The site on this target, the N-terminal part of a Streptomyces bifunctional DNA primase/polymerase, poses a mixed chemical problem. It presents a strand with backbone groups free to hydrogen bond, hydrophobic side chains and prolines, and charges of both signs, all of which a 73-residue minibinder has to accommodate. The structures and outcomes here are computed by a prediction model, and none is measured in a laboratory.

Target sequence: MTGTAEEAGAVEWLASAADDPQACRAEWESSPPGVVLLPAGRMWDVLMVGGLLGYPTLDALTGRPERPGPVLADFGDARIGFFVPPGTAARWADTGVRCAGRGTWIVAPCPGRASGGARWLVPPDGSGTLNDPVALELAMQDAAARVEGRARGDG

Starting binder: SDEEVVELLFKIVNDGFFWANKDEVKKFVKENLEKAKKAIKILEKLQKEFGPEFIFISIALKILKIILKEVQQ

Predicted complex (target, then binder):
């Protein structure tokens, strides 16, 4: 396993979103509770999917040939955040889907660690891979259809 | 009061992802400067009493301190 090299690259990549990447890494290492504030909008946006749809969306996404980008679960599994290209929030503003872009902070644990309630369902890979918004939209549609069918008893 | 601190924390920690709209928090702090300063003192006492593992306190304190510094520049 080459997890240490991949983990170091993932940490470096994610920390590069911070105004001071070295301070970000130090904060992860030495400041409880082990999370940092990272600004959305420059290197990535975060598309928020509610807990009922979040895991089914991830399942649908991982069944596709595209390599998934980073996916973050919040402290109560109430929300699943999919890291997407910057500018996605602006392009999706009229859709009713919540997407964090410029002006928003995301609370992020260090890749490769369990940090309280926040955790990476899919950690960053260190090379900058992000979730494709088109693939994600299709995965969300599949997830919503499955949940709606269950609620009406169609499934 | 404790109620005012709870309201401020709720505005800061939205949707459980600790997803904070910086401009909205900044506007709230500008309009409620003395409440924000009081909230920081209360949160510091709570953090000392309960420790940093109460993550909501630590994050709210981080956000408030950053925003207060920006507002007072």
């Amino acid at each position: 396993m080459t997890g240490t090299a991949e983990e170091a690259g993932a940490v470096e990549w994610l920390a590069s979103a911070a105004d001071d990447p070295q301070a970000c890494r130090a904060e992860w290492e030495s400041s409880p509770p082990g999370v940092v504030l990272l600004p959305a909008g420059r290197m990535w946006d975060v598309l928020m999917v509610g807990g009922l749809l979040g895991y089914p969306t991830l399942d649908a996404l991982t069944g596709r040939p595209e390599r998934p980008g980073p996916v973050l679960a919040d402290f109560g599994d109430a929300r699943i955040g999919f890291f997407v290209p910057p500018g996605t929030a602006a392009r999706w503003a009229d859709t009713g889907v919540r997407c964090a872009g410029r002006g928003t902070w995301i609370v992020a644990p260090c890749p490769g660690r369990a940090s309280g309630g926040a955790r990476w369902l899919v950690p960053p890979d260190g090379s900058g891979t992000l979730n494709d918004p088109v693939a994600l939209e299709l995965a969300m549609q599949d997830a919503a259809a499955r949940v709606e069918g269950r609620a009406r008893g169609d499934g | 009061s404790d109620e005012e601190v709870v309201e401020l924390l709720f505005k800061i920690v939205n949707d459980g992802f600790f997803w904070a709209n910086k401009d909205e928090v900044k506007k709230f702090v500008k309009e409620n400067l003395e409440k924000a300063k009081k909230a920081i003192k209360i949160l510091e006492k709570l953090q000392k009493e309960f420790g940093p593992e109460f993550i909501f306190i630590s994050i709210a304190l981080k956000i408030l301190k950053i925003i207060l510094k920006e507002v007072q520049q």

In the starting model, binder A20, on a short strand, pairs its backbone with target W105, and binder K22 does the same with target G103. The binder's fourth helix lies across target P33, V35, L37, W105 and V107. Each candidate is made from the parent, the leading design at that point, and is judged against it.

The first candidate is D15N/F18I, and its predicted effect is neutral. Losing the charge at binder position 15 replaces salt bridges to target R79 and R98 with a backbone hydrogen bond to R79. The loop residue F18 only grazes the target, whereas isoleucine settles against target M48, L72 and D74 and pairs its backbone with V107. Gain and loss may cancel, and the parent stays.

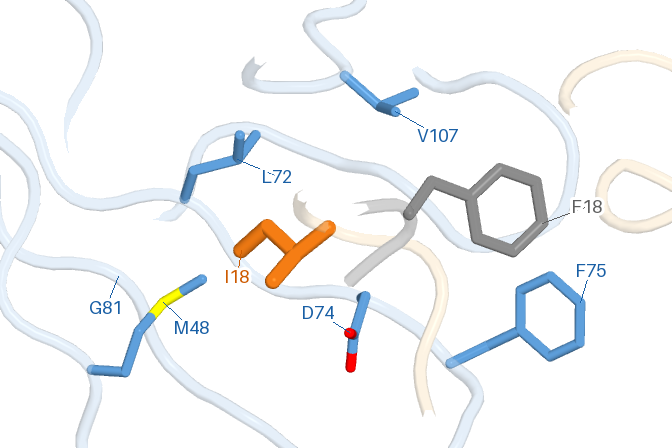
F18I is shown near target M48, L72, D74 and V107, with the old side chain gray, the new one orange and target residues blue. Throughout, dashed lines are the polar contacts of just the one model drawn; the description keeps to bonds found in a majority of the models.

F17I/F18M also has a neutral predicted effect. Binder residue 17 shifts from target D74 to F75, while methionine at 18 reaches target M48, L72, D74 and R79 and hydrogen bonds to the V107 backbone. The contacts do not explain why this fuller fit brings no benefit.

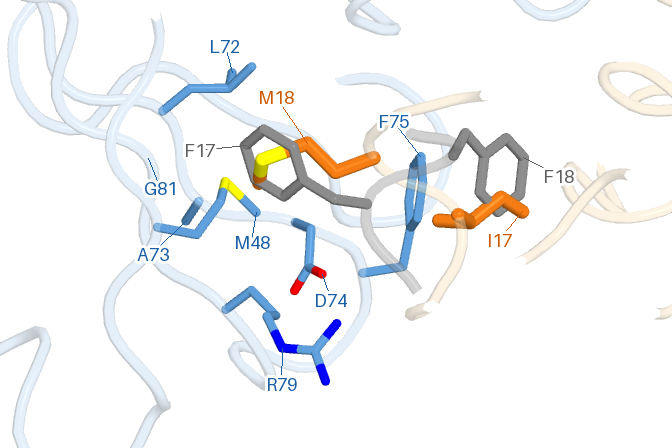
F17I and F18M are shown with target M48, L72, D74, F75 and R79.

For D15R/F17Y/I63M, the predicted effect is negligible. Arginine gives up the salt bridges to target R79 and R98, tyrosine only skims the surface, and methionine keeps the helix against target L37 and W105. The bridges from binder D15 therefore seem dispensable.

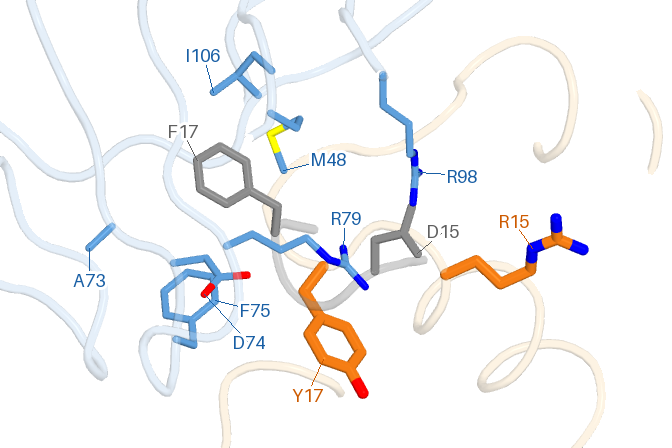
D15R and F17Y are shown with target D74, F75, R79 and R98.

With A20L/I63E, the predicted effect is strongly negative, and the candidate is dropped. The model cannot place the binder reliably, so there are no new contacts to read. Binder I63 lies against target L37 and W105, where a carboxylate would probably be costly to bury, but leucine might also crowd the strand pairing at position 20.

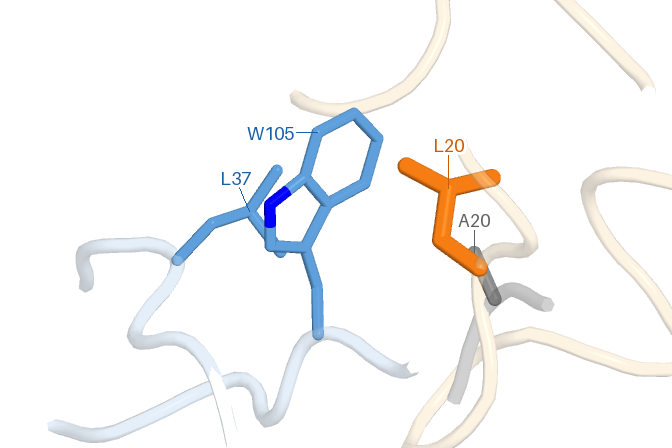
A20L is shown with target L37 and W105.

A20V/I67L has a positive predicted effect and becomes the parent. Valine keeps the backbone bond to target W105 and adds side-chain contact with it, while leucine touches W105 as isoleucine did. Binder D23 also gains a backbone bond to target G103. Valine's preference for strands and its added nonpolar surface offer a plausible explanation, although neither edit is tested alone.

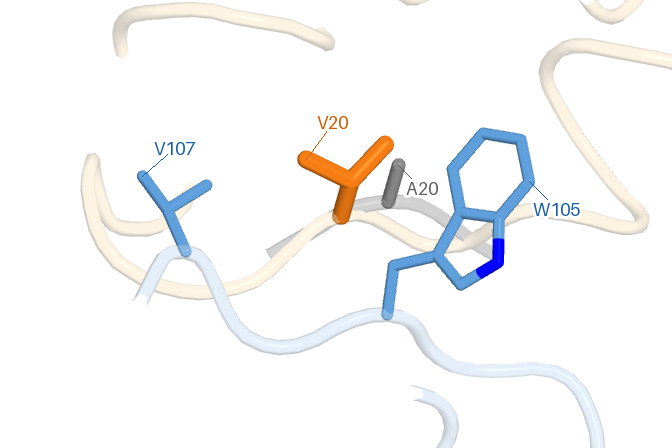
A20V is shown with target W105 and V107.

The predicted effect of G16Q/I55Y is neutral. Glutamine loses glycine's faint contact with target R79. Tyrosine stays on target P33 but trades V35 for G116 and G117, and elsewhere binder F17 reaches target G117 as binder F56 leaves target F75. The contacts seem to be rearranged for no net gain.

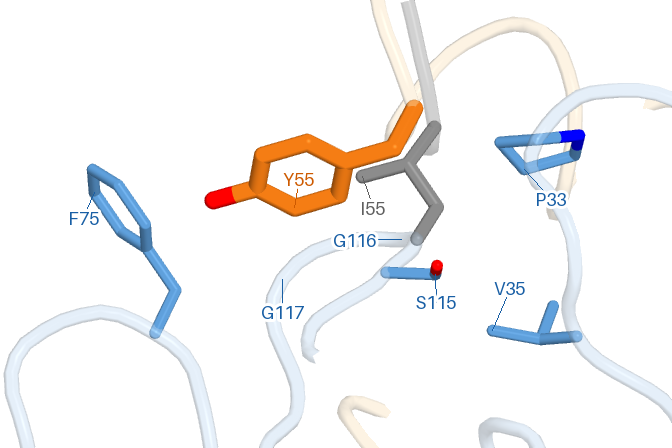
I55Y is shown with target P33, V35, G116 and G117.

W19I/I55A shrinks both side chains, with a neutral predicted effect. On the binder strand, isoleucine retains target M48 and A100 and adds I106, but loses R98, C99 and T104. Alanine keeps target P33 and swaps V35 for G116. Neither position appears to depend on bulk.

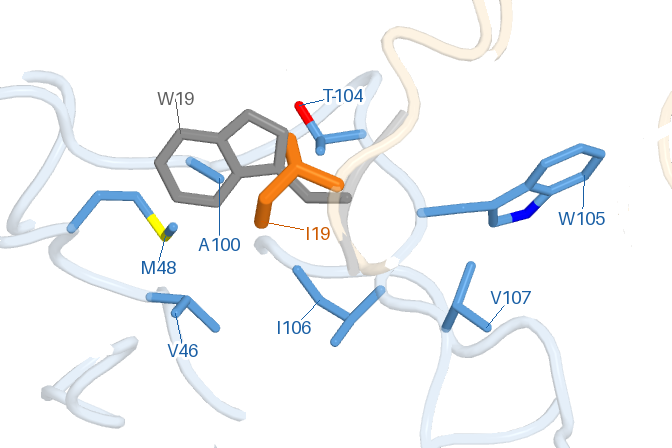
W19I is shown with target M48, A100, T104 and I106.

Next comes F18L/I63V, whose predicted effect is positive, making it the new parent. In the outgoing parent, binder F18 is already seated among target M48, L72, D74 and R79 and bonded to the V107 backbone. Leucine preserves this arrangement, exchanging target A73 and G81 for I80, and valine still meets target L37 and W105. The smaller side chains may fit more comfortably, but such similar contacts cannot show which edit helps.

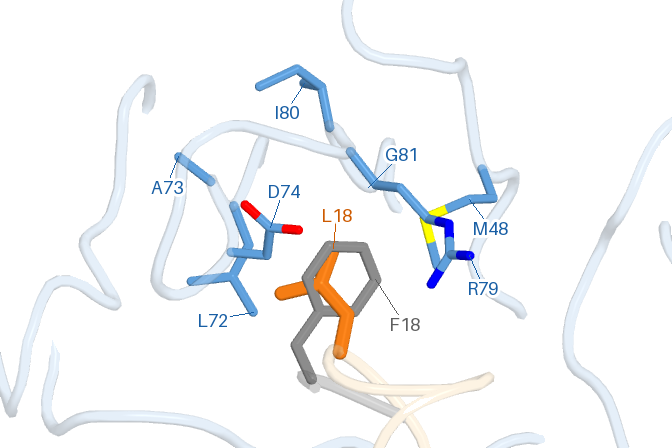
F18L is shown with target M48, L72, D74, R79 and I80.

S58Y/V63Y gives a negative predicted effect and is set aside. Tyrosine at binder position 58 extends the serine's contact with target P33 to S31, P32 and V35, and hydrogen bonds to target E27. Tyrosine at 63 keeps target W105 but loses L37. One reading is that the rings are too bulky for the helix to sit well, despite the added contacts.

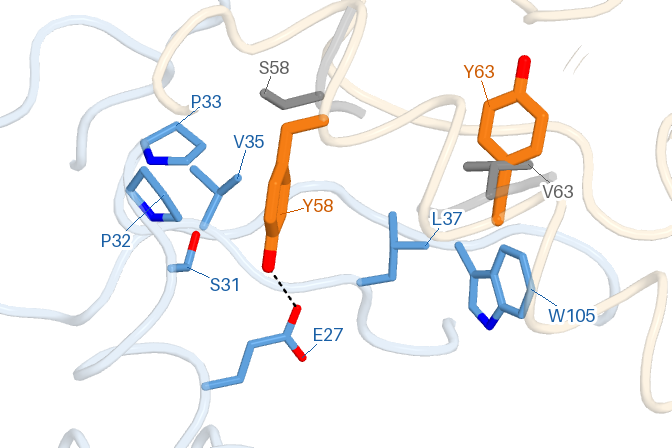
S58Y and V63Y are shown with target E27, P33, L37 and W105.

For N14I/L67T, the predicted effect is negative, so the parent stands. Binder position 14 has no lasting contact in either form. Threonine, shorter and more polar than leucine, nearly loses touch with target W105, and binder L18 slips from target M48, R79 and I80. Thinner cover over the tryptophan is the likelier cause, though an effect of N14I on the loop cannot be excluded.

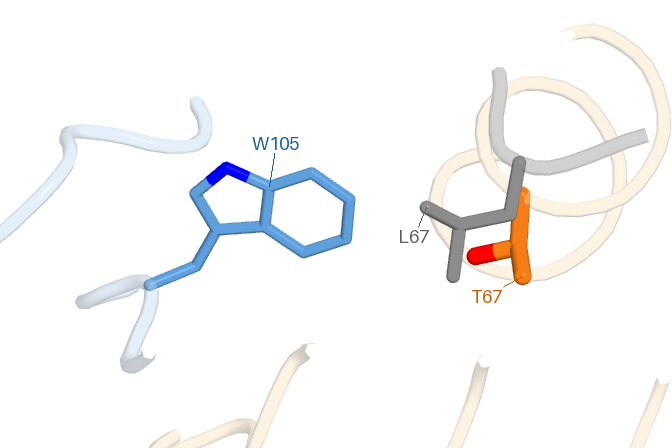
L67T is shown with target W105.

V20T/P52D/I55L carries a strongly negative predicted effect and is discarded. Threonine keeps valine's contacts with target W105, and aspartate stays beside target P32. Leucine holds target P33 but exchanges V35 and F75 for G116, while binder L18 loses target I80. These modest shifts do not account for so large a drop. Polar groups against nonpolar rings, or loss of proline's rigidity ahead of the helix, could contribute.

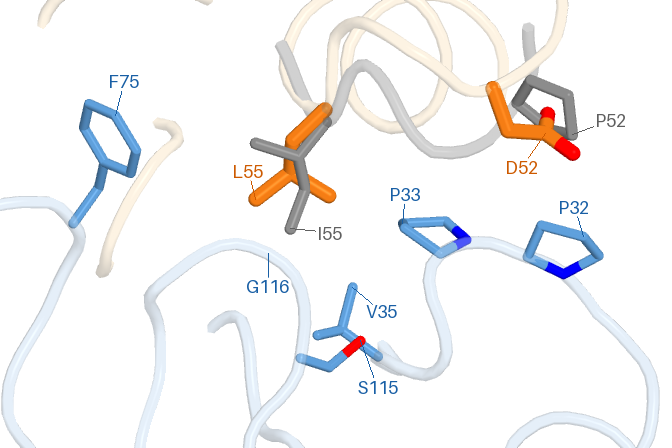
P52D and I55L are shown with target P32, P33, V35, F75 and G116.

The predicted effect of F17M/L18E is negative, and neither edit is kept. Methionine holds target F75 but leaves D74. Glutamate retains the backbone bond to target V107 and forms a salt bridge with target R79, yet it loses L72 and I80 and sits close to the negatively charged D74. Repulsion and lost hydrophobic contact probably outweigh the bridge.

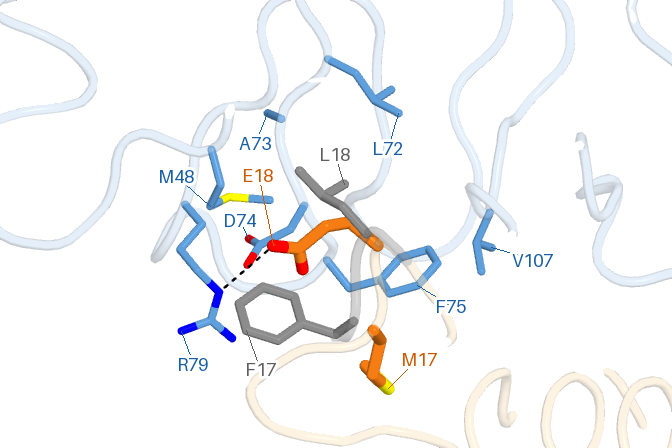
F17M and L18E are shown with target L72, D74, F75 and R79.

L18I/P52H leaves the parent in place, with a neutral predicted effect. Isoleucine gives up target R79 and I80 but keeps M48, L72, D74 and the V107 backbone bond. Histidine rests against target P32 as proline does, which suggests that proline itself is not required.

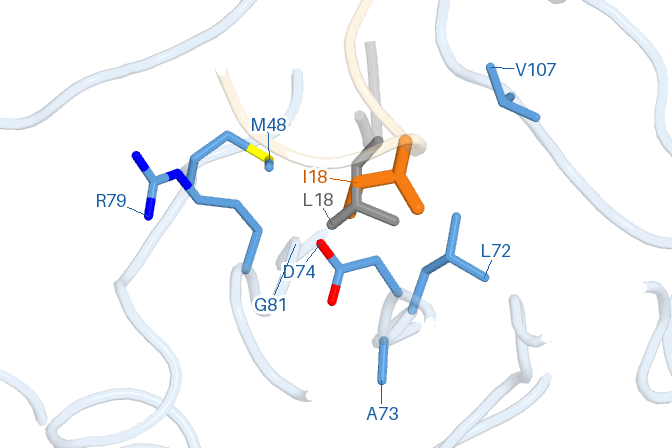
L18I is shown with target M48, L72, D74 and V107.

With W19E/K22R/K37R, the predicted effect is positive, and this candidate takes over as parent. Glutamate gives up tryptophan's contact with target C99 and A100, keeps M48 and T104, and forms salt bridges with target R79 and R98. Binder R22 repeats lysine's contacts with target G103 and W105, and binder residue 37 stays clear of the interface. The new charge pairing is the most visible explanation, though the arginine edits may share in the gain.

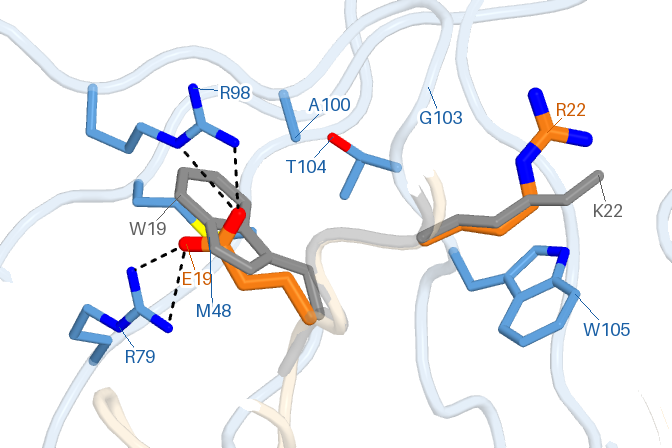
W19E and K22R are shown with target M48, R79, R98, G103 and W105.

V13M/D15P/S58T has no appreciable predicted effect and is not carried forward. Binder position 13 remains without a stable contact, and threonine touches target P33 as serine does. Proline loses the backbone hydrogen bond to target R79, again suggesting that position 15 contributes little.

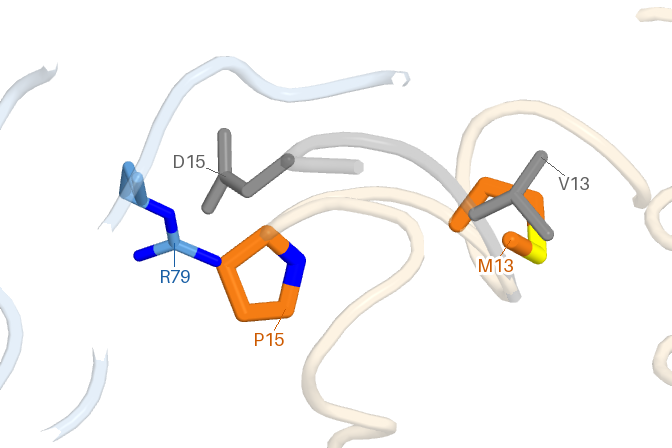
V13M and D15P are shown with target R79.

For I59Y/K62F, the predicted effect is strongly negative. In the parent, binder I59 rests against target V107 and binder K62 forms a salt bridge with target E27. The edited binder has no trustworthy placement. Phenylalanine cannot make that bridge, and either ring could crowd the helix face, but their separate costs are unknown.

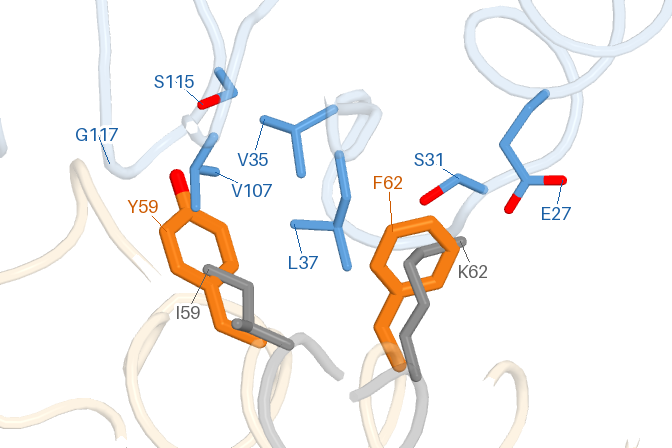
I59Y and K62F are shown with target E27, L37 and V107.

The best design overall carries F18L/W19E/A20V/K22R/K37R/I63V/I67L. Its predicted improvement over the start is large, and its interface is modelled with confidence.

Final binder: SDEEVVELLFKIVNDGFLEVNRDEVKKFVKENLEKARKAIKILEKLQKEFGPEFIFISIALKVLKILLKEVQQ

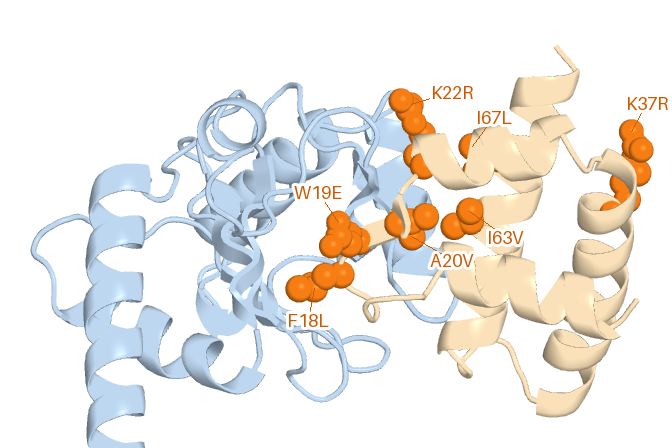
The whole final complex is shown with the target pale blue, the binder pale orange and side chains that differ from the start as orange spheres.

The predictions favor a binder whose residues 18, 20, 22 and 23 pair their backbones with target V107, W105 and G103. Position 18 suits an aliphatic side chain against target M48 and L72, position 19 a glutamate facing target R79 and R98, and position 20 a valine against target W105. On the helix, they favor aliphatic residues at 59, 63, 66 and 67 to cover target V107, L37 and W105, with lysine retained at 62 opposite target E27. Binder positions 15, 17 and 55 appear more forgiving.

The warnings all come from combined edits and so remain tentative. The predictions disfavor an acid at binder position 18 beside target D74, polar or charged replacements at 20, 52, 63 and 67, and large aromatic rings at 58, 59, 62 and 63, although histidine is tolerated at 52.